A nanobody against DNA-3-methyladenine glycosylase II, mutant by mutant

A phenylalanine, set beside an isoleucine in a helix with charged residues nearby, was the most distinctive feature of the site studied here. The target was bacterial DNA-3-methyladenine glycosylase II, a DNA repair enzyme, and the binder was a nanobody. All structures and binding effects described here were computed, and none was measured.

Target sequence: MKPKYWDKATKELSLKDPILKKIISRHINKYLVPSNDPFNTLVNSIIGQQISTHAAKSIKTKLEKLTKIDAKGILSKKSDELRKCGLSNMKVNYLVNISERVENKMTDFNHISNLEDEEAKNELMKIKGIGPWTAEMFLIFYLSRPNILPKGDVGIINSLINLYGEKNKDSINFENFFIKWSPWNSVASWFLWRNIDDTDVSY

Starting nanobody: EVQLVESGGGLVQPGGSLRLSCAASGGTLSKYITGWFRQAPGKEREFVAAIRWSTLNTAYADSVKGRFTISADNSKNTAYLQMNSLKPEDTAVYYCAKLDDYGNEDWGQGTLVTVSS

Modelled complex:
Amino acid sequence: MKPKYWDKATKELSLKDPILKKIISRHINKYLVPSNDPFNTLVNSIIGQQISTHAAKSIKTKLEKLTKIDAKGILSKKSDELRKCGLSNMKVNYLVNISERVENKMTDFNHISNLEDEEAKNELMKIKGIGPWTAEMFLIFYLSRPNILPKGDVGIINSLINLYGEKNKDSINFENFFIKWSPWNSVASWFLWRNIDDTDVSY
Amino acid sequence: EVQLVESGGGLVQPGGSLRLSCAASGGTLSKYITGWFRQAPGKEREFVAAIRWSTLNTAYADSVKGRFTISADNSKNTAYLQMNSLKPEDTAVYYCAKLDDYGNEDWGQGTLVTVSS
């Protein structure tokens, strides 16, 4: 379902930021639909690390044909079978590790959902293969947390350089954007991603 | 719900100074961003300055950089906006707001600042 804060967030961001106003106006009636499946959300994020959305979708489709996307399903397959879906050796290891942690009750998604943003991020990052970016995807796409700014995301970095006139990655003052867009940084991030994915935008 | 009360507005000559206060009751500010916004007659509300309490980092609108300073006093649950080198263009009702990470916003009632020769 659409996040309850979505319409308020888009209105406020449009008043705060002319670039976001333009992007939002081109995506009327578009919104984030949160995942209902925390394990599948992490699998999607692990698959998507450092590759295109198209490549990630191809891998995910092959993985879904191979097994049900849950901890038991992943653990029931040999590493070679998982690799044949297009997963790197490292991503296979990450998927097996998270699956083991879920089966051994070392990862409790309900507990994580009750934590504040920074604590939830830190708890997720105890899992091998989950860095800040993957934890932030979980907070945005599963937990629907409204105020997450993924500082390591290539799409966000490129958007700040190309749309907001930042010189390069190292010159970006993320705290200024975080404060300006608060409390709707997840919504701002989502529209920046939508702008990249949905258009023939020339810079 | 936190209640916010702005004070310190008034009439000042161009080049003068004022300090606005935003006192909070009913909660603590330590997890939040406190922002100052202003609205001149017939115009939309615009961002002025904000401070993130956990880091004490600040952001400013370009029109006020170097002239305005936002600060925070945790012991008084109060944020301040020191406004120096005021210009007639700074005339507006100034609002403070408390923003959390979950989309909750609390706004004060506003305090009028008039910069006039």
């Amino acid at each position: 379902m659409k996040p309850k804060y979505w319409d308020k967030a888009t209105k406020e961001l449009s008043l705060k930021d002319p670039i976001l106003k333009k992007i939002i106006s081109r995506h009327i009636n578009k919104y984030l639909v949160p995942s209902n499946d925390p394990f599948n959300t992490l699998v999607n994020s692990i698959i998507g690390q450092q590759i295109s959305t198209h490549a990630a979708k191809s891998i995910k489709t092959k993985l879904e044909k191979l097994t049900k996307i849950d901890a038991k399903g992943i653990l029931s397959k040999k590493s070679d079978e998982l690799r044949k879906c297009g997963l790197s050796n490292m991503k296979v290891n990450y998927l097996v590790n998270i699956s083991e942690r879920v089966e051994n009750k070392m990862t409790d998604f309900n507990h994580i959902s009750n934590l504040e943003d920074e604590e939830a991020k830190n708890e997720l990052m105890k899992i091998k293969g989950i860095g800040p970016w993957t934890a932030e995807m979980f907070l945005i796409f599963y937990l629907s947390r409204p105020n997450i700014l993924p500082k390591g995301d290539v799409g966000i970095i490129n958007s700040l350089i190309n749309l907001y006139g930042e010189k390069n990655k190292d010159s970006i003052n993320f705290e200024n954007f975080f404060i300006k867009w608060s409390p709707w940084n997840s919504v701002a991030s989502w529209f920046l991603w939508r702008n990249i994915d949905d258009t023939d935008v020339s810079y | 719900e936190v209640q916010l009360v702005e004070s310190g507005g008034g009439l000042v000559q161009p080049g003068g100074s004022l300090r606005l206060s935003c006192a909070a009751s009913g909660g603590t500010l330590s997890k939040y961003i406190t922002g100052w916004f202003r609205q001149a007659p017939g115009k939309e509300r615009e961002f002025v300055a904000a401070i993130r309490w956990s880091t004490l980092n600040t952001a400013y609108a370009d029109s006020v950089k170097g002239r305005f300073t936002i600060s925070a006093d945790n012991s008084k649950n109060t944020a301040y906006l020191q406004m120096n080198s005021l210009k007639p263009e700074d005339t507006a009702v100034y609002y403070c707001a408390k923003l959390d990470d979950y989309g909750n916003e609390d706004w004060g009632q506003g305090t009028l600042v008039t910069v006039s020769s």

Numbering ran sequentially along each chain, without an antibody numbering scheme. At the start, the binder's Ile33 in CDR1 and Arg52 in CDR2 lay against the target's Phe178 and Ile179, while CDR3 reached toward the target's Asn147, Ser182 and Pro183. Each mutation was made in the binder and compared with the parent sequence, meaning the best design up to that point.

What Arg52Tyr produced was far weaker predicted binding. In the parent sequence, this CDR2 arginine formed a salt bridge with the target's Glu175 and rested against Phe178 and Ile179. The mutant could not be placed reliably on the target. Tyrosine has neither the charge nor the flexibility of arginine, and either loss may have mattered.

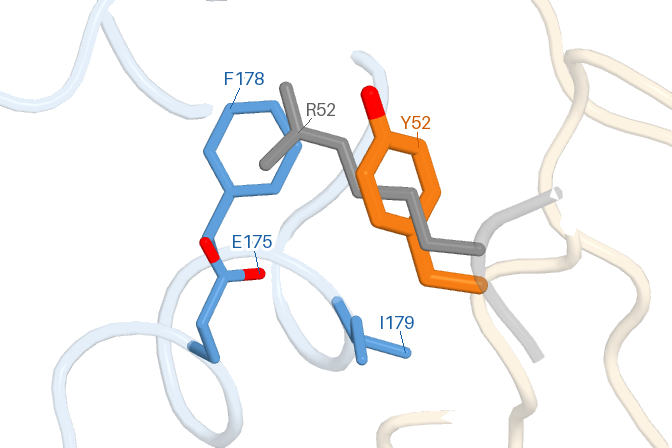
Arg52Tyr near the target's Glu175, Phe178 and Ile179, with the old side chain in gray, the new one in orange and target residues in blue. Only one of the repeated predictions is pictured each time, with dashes for its possible hydrogen bonds; the description keeps to bonds found in a majority of the models.

For Asp101Asn, the model indicated improved binding. The CDR3 aspartate had hydrogen-bonded to the target's Asn147, but it also sat close to the target's Asp117, another negative charge. Asparagine, nearly identical in shape but neutral, kept the hydrogen bond and probably relieved the repulsion. Nearby, the binder's Tyr102 settled against the target's Arg145, while its Leu99 left Ser182. This mutant became the parent sequence.

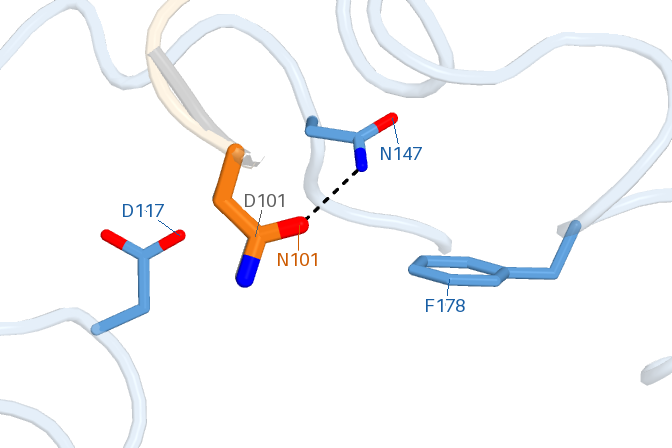
Asp101Asn with the target's Asp117, Asn147 and Phe178.

Gly103Ile was evaluated and was predicted to bind far more weakly than the parent sequence. This CDR3 glycine only grazed the target's Lys8, Pro146, Pro183 and Trp184. Such light contact can look like an empty pocket, but it can also mean that the backbone is too close to admit a side chain. With isoleucine, no dependable binding arrangement emerged.

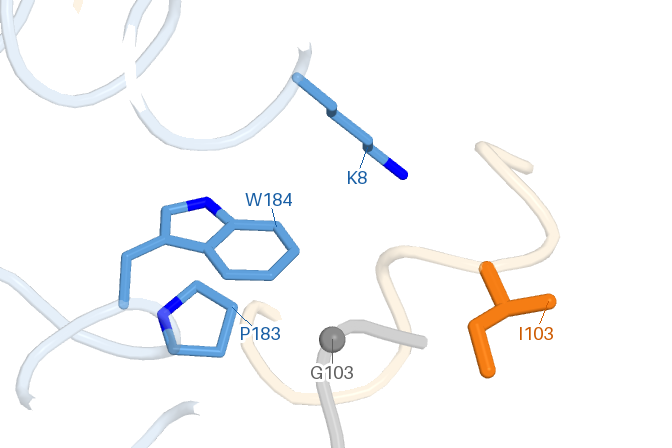
Gly103Ile laid onto the earlier design's pose, beside the target's Lys8, Pro183 and Trp184.

The binder was modified by Thr55Ser, and its predicted affinity held about steady. Serine made the same hydrogen bond from CDR2 to the target's Glu175 that threonine had made. The shared hydroxyl therefore seemed to be the useful part, with threonine's methyl group adding little. The parent sequence kept Thr55.

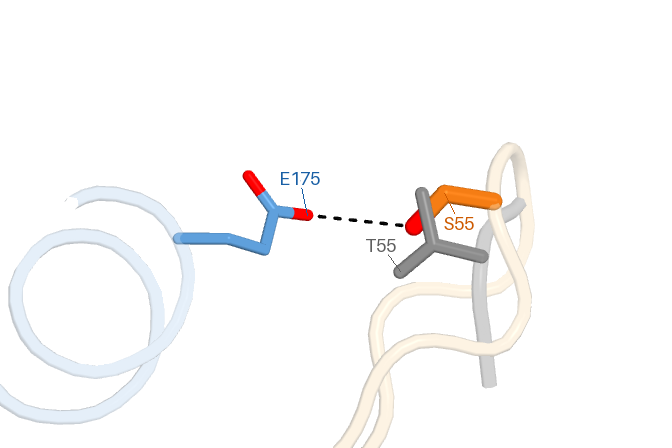
Thr55Ser next to the target's Glu175.

Carrying Gly103Asp, the binder greatly underperformed the parent sequence in modelled binding. An acid here might in principle have paired with the target's Lys8, which the glycine lightly brushed, but the model found no convincing complex. Since a charged side chain fared like a hydrophobic one, the difficulty seemed to lie in space or backbone shape.

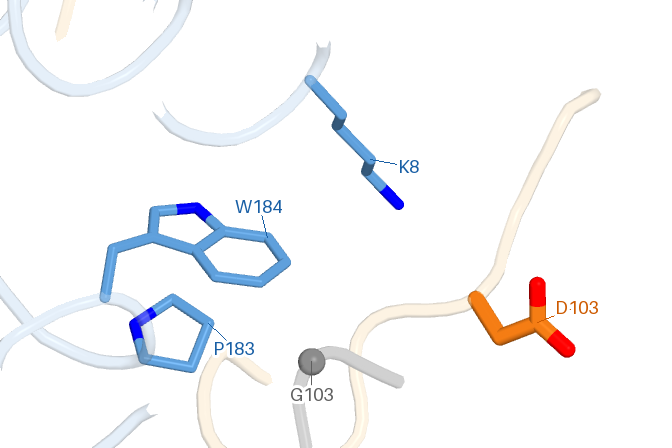
Gly103Asp laid onto the earlier design's pose, with the target's Lys8, Pro183 and Trp184.

When Arg52His was applied, the hold on the target was predicted to weaken. Histidine still touched the target's Ile179, but the salt bridge to Glu175 and the packing against Glu175 and Phe178 were gone. Being shorter and mostly uncharged, it probably could not span the acidic and hydrophobic parts of the helix as arginine did. Added packing of the binder's Asn101 against Asn147 did not compensate.

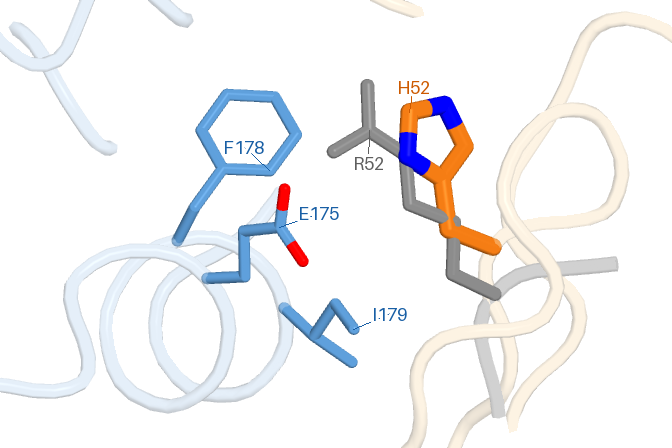
Arg52His with the target's Glu175, Phe178 and Ile179.

Asn101Thr produced a large drop in predicted binding. The parent's asparagine hydrogen-bonded to the target's Asn147, whereas the threonine mutant had no trustworthy placement. Threonine is also neutral and polar, so those properties alone were evidently not enough. Its branched side chain holds the polar group closer to the backbone, and may have lacked the reach shared by aspartate and asparagine.

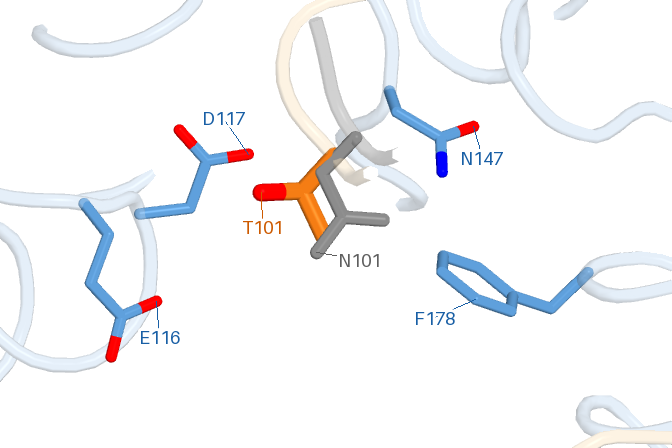
Asn101Thr among the target's Glu116, Asp117, Asn147 and Phe178.

The model's result for Gly103Val was severely impaired binding. Where glycine had skimmed the target's Pro146, Pro183 and Trp184, valine left the binder without a well-defined position. Valine is smaller than isoleucine, but both branch right next to the backbone, so this reduction may have done little to ease any crowding.

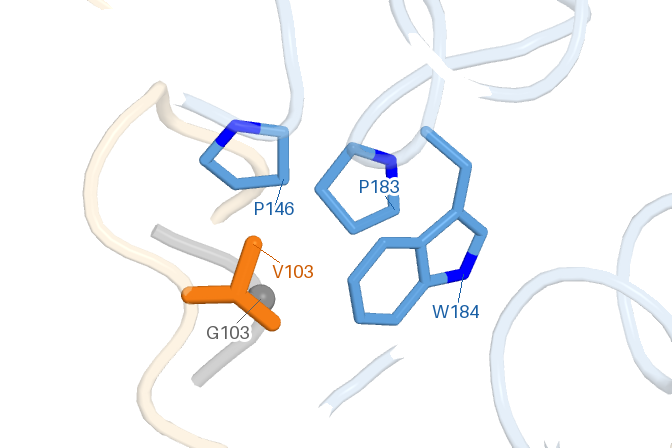
Gly103Val near the target's Pro146, Pro183 and Trp184.

On evaluation, Thr55Lys was predicted to bind more weakly than the parent sequence. The threonine's hydrogen bond to the target's Glu175 disappeared, and lysine found no lasting partner, although the binder's Asn101 gained packing against Asn147. Opposite charges help only when geometry lets them meet, and lysine was probably too long for a position served by a short hydroxyl side chain.

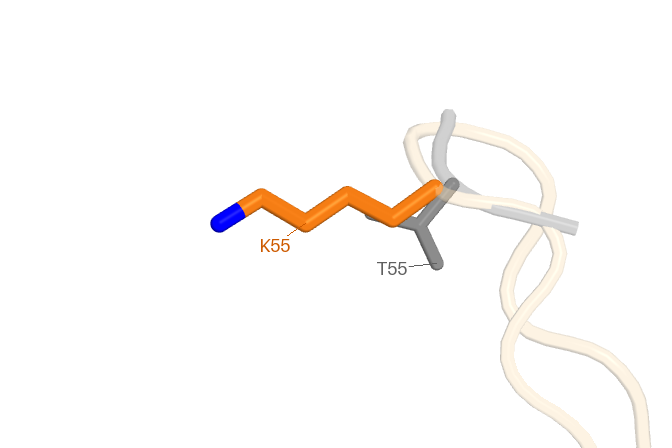
Thr55Lys, with the old binder laid onto the new pose and no target residue close enough to be drawn.

With Asn57Gly, the binder's computed affinity rose. The CDR2 asparagine had leaned on the target's Glu175, while glycine made only glancing contact with Glu175 and Ile179. The binder's Thr55 now packed against Glu175 as well as hydrogen-bonding to it. Removing a side chain may have let the loop settle more comfortably against the helix. The new parent sequence carried Asp101Asn + Asn57Gly.

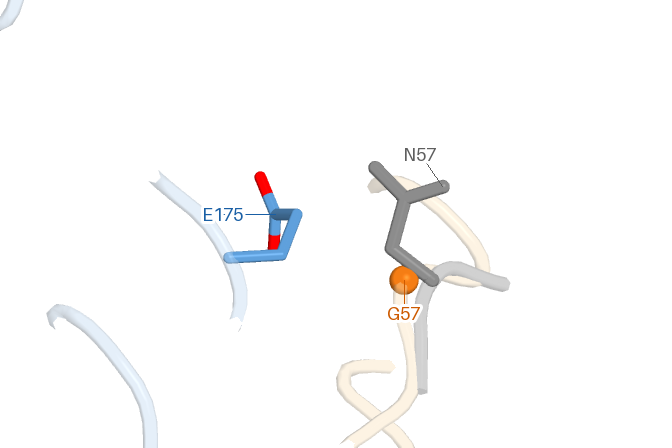
Asn57Gly beside the target's Glu175, with the old binder laid onto the new pose.

The Glu105Gln mutant outperformed the parent sequence in predicted binding. This CDR3 glutamate had no persistent target contact in the parent, and in the starting design it had lain near the like-charged Glu12 of the target. Glutamine hydrogen-bonded to Glu12. As at position 101, exchanging an acid for its amide preserved shape while removing charge, and here it also supplied a hydrogen-bond donor. The mutation joined the parent sequence.

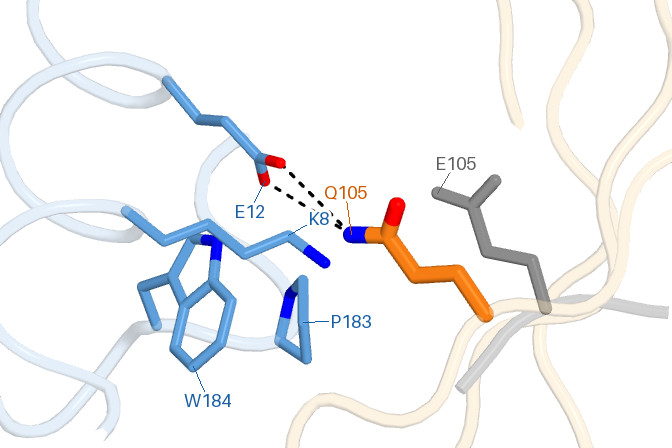
Glu105Gln with the target's Lys8, Glu12, Pro183 and Trp184.

Once Thr55Arg was introduced, binding was expected to weaken sharply. Threonine's contacts with the target's Glu175 gave way to a salt bridge with Glu118, outside the original site, and an unfavorable approach to Lys151. Contacts that the parent had by then acquired also vanished: the binder's Phe47 against Lys16, its Thr58 backbone hydrogen bond to Asn176, and its Ala59 against Lys180. The binder seemed to have shifted, and the new salt bridge did not repay the losses.

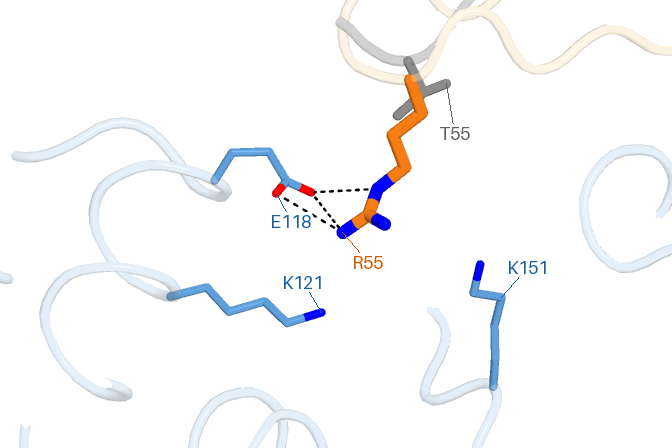
Thr55Arg with the target's Glu118, Lys121 and Lys151, the old binder laid onto the new pose.

What Gly103Ser produced was much weaker predicted binding. Even this small side chain, placed where glycine just reached the target's Pro183 and Trp184, left the complex unresolved. Together with isoleucine, aspartate and valine, it suggested that the position needed glycine itself, either for close approach or for a backbone conformation that other residues adopt poorly.

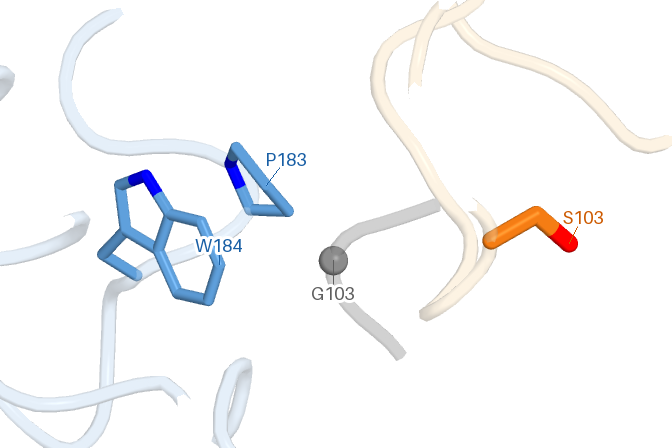
Gly103Ser laid onto the earlier design's pose, near the target's Pro183 and Trp184.

For Ile33Leu, the model indicated impaired binding. The CDR1 isoleucine packed against both Phe178 and Ile179 of the target, whereas leucine kept only Ile179. CDR3 gained packing against the target's Ser182, Asn147 and Pro146, but the binder lost its Phe47 contact with Lys16, its Arg52 contact with Ile179 and its Thr58 hydrogen bond to Asn176. The two isomers differ only in branching, so exact shape apparently mattered on this hydrophobic patch.

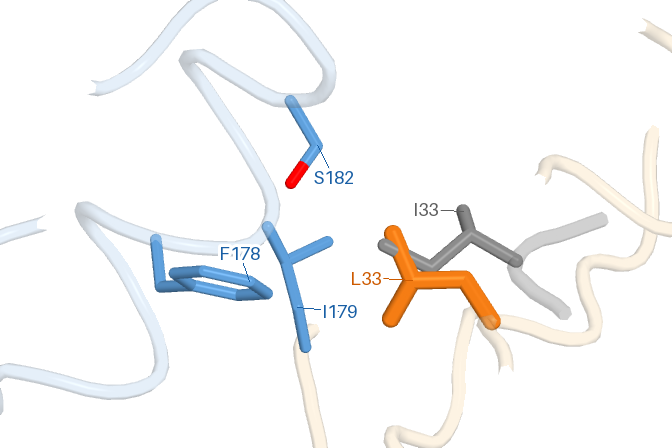
Ile33Leu against the target's Phe178, Ile179 and Ser182.

Asn101Phe was evaluated and was predicted to bind far more weakly than the parent sequence. The new ring packed against the target's Phe178 but could not retain the hydrogen bond to Asn147. The binder's Tyr102 also left Arg145, while the Gly103 backbone gained a hydrogen bond to the target's Lys8. The bulky ring seemingly rearranged CDR3, and aromatic packing proved a poor substitute for the polar contact.

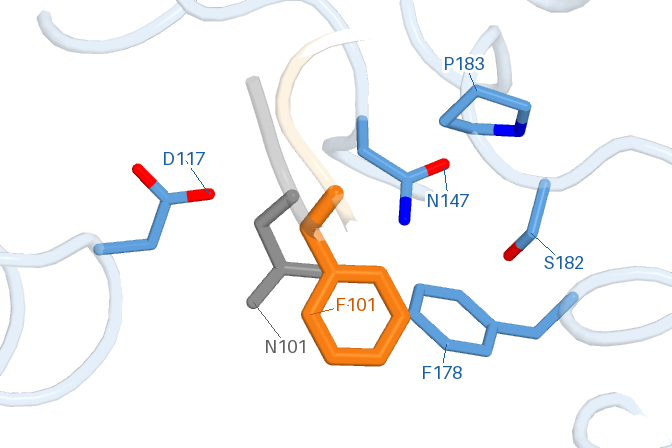
Asn101Phe with the target's Asp117, Asn147, Phe178, Ser182 and Pro183.

The binder was altered by Arg52Ile, and its modelled affinity fell steeply. Isoleucine packed against the target's Glu175, Phe178 and Ile179, but the salt bridge was lost, as were the contacts of the binder's Thr55 with Glu175. The binder's Phe47 moved from Lys16 to Ile179, and its Lys31 and Tyr32 picked up polar contacts with the target's Glu116. Hydrophobic packing alone thus seemed insufficient. Tyrosine, histidine and isoleucine all lacked arginine's long reach to Glu175 with a positive charge.

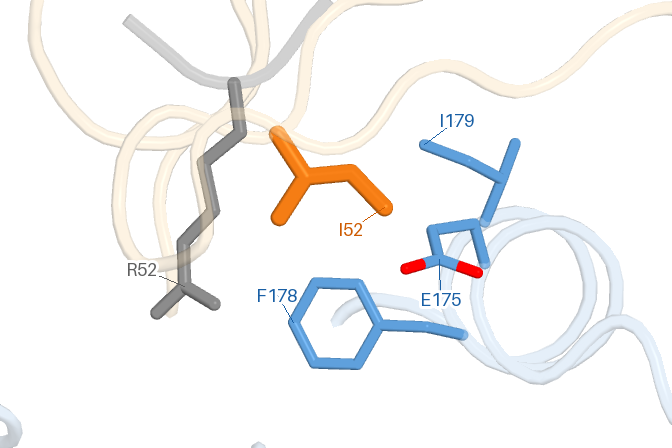
Arg52Ile with the target's Glu175, Phe178 and Ile179, the old binder laid onto the new pose.

Bearing Ile33Asn, the binder fell far short of the parent sequence in predicted binding. Isoleucine's packing against the target's Phe178 and Ile179 gave way to a complex too uncertain to interpret. Those hydrophobic side chains offer an amide no hydrogen bonds, so burying asparagine there was probably costly. Leucine had at least preserved the nonpolar character, and had lost less.

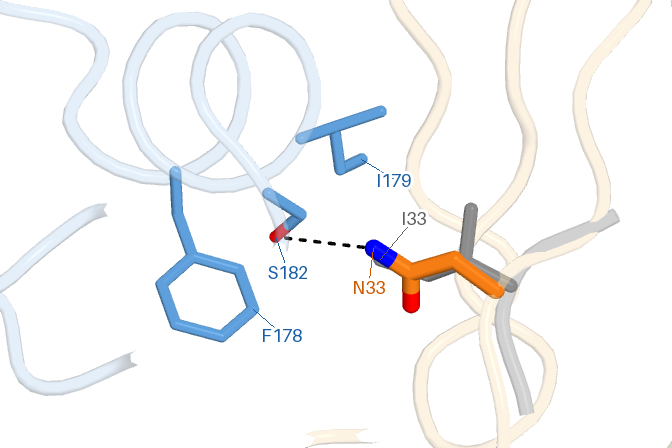
Ile33Asn near the target's Phe178, Ile179 and Ser182.

When Gly57Ser was applied, binding was predicted to weaken. Serine pressed on the target's Glu175, as asparagine once had, where glycine had hardly touched it. The binder's Lys31 and Tyr32 gained contacts with Glu116, but its Phe47, Thr58 and Ala59 lost theirs with Lys16, Asn176 and Lys180. Even a small side chain here appeared to disturb the seating of CDR2, so the parent sequence kept glycine.

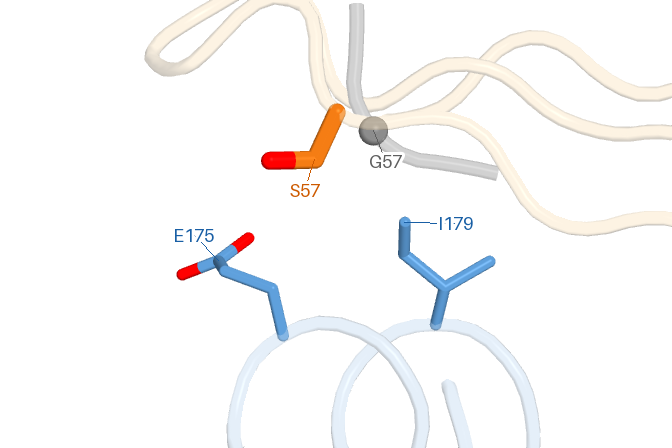
Gly57Ser beside the target's Glu175 and Ile179.

The best design overall carried Asn57Gly + Asp101Asn + Glu105Gln. It was predicted to bind far better than the starting nanobody, with a confidently modelled interface.

Final nanobody: EVQLVESGGGLVQPGGSLRLSCAASGGTLSKYITGWFRQAPGKEREFVAAIRWSTLGTAYADSVKGRFTISADNSKNTAYLQMNSLKPEDTAVYYCAKLDNYGNQDWGQGTLVTVSS

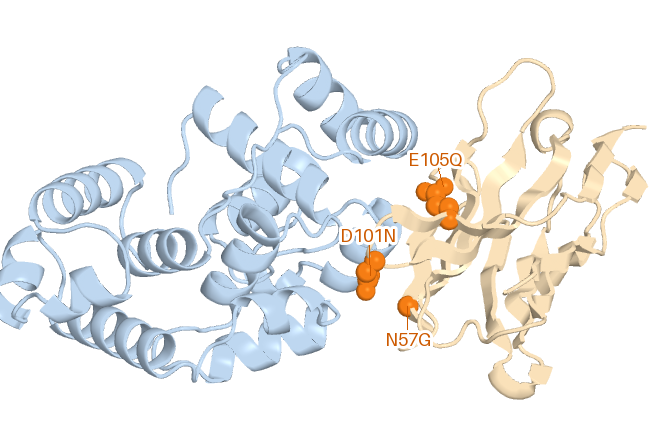
The whole final complex, with the target in pale blue, the binder in pale orange and the side chains that differ from the start as orange spheres.

The predictions favored a binder built around the target's Glu175, Phe178 and Ile179. That meant isoleucine at binder position 33 for the hydrophobic pair, arginine at 52 to pack there while pairing with Glu175, and threonine or serine at 55 to hydrogen-bond to the same glutamate. In CDR3 they favored neutral amides, with Asn101 facing the target's Asn147 and Gln105 facing Glu12. The binder's Phe47, Thr58, Ala59 and Tyr102 supplied supporting contacts, though they were never mutated.

The predictions also favored glycine at 57 and especially at 103. They argued against acids near the target's Asp117 and Glu12, long basic side chains at 55, branched or aromatic replacements at 101, and changes to the shape or chemistry of Ile33 and Arg52.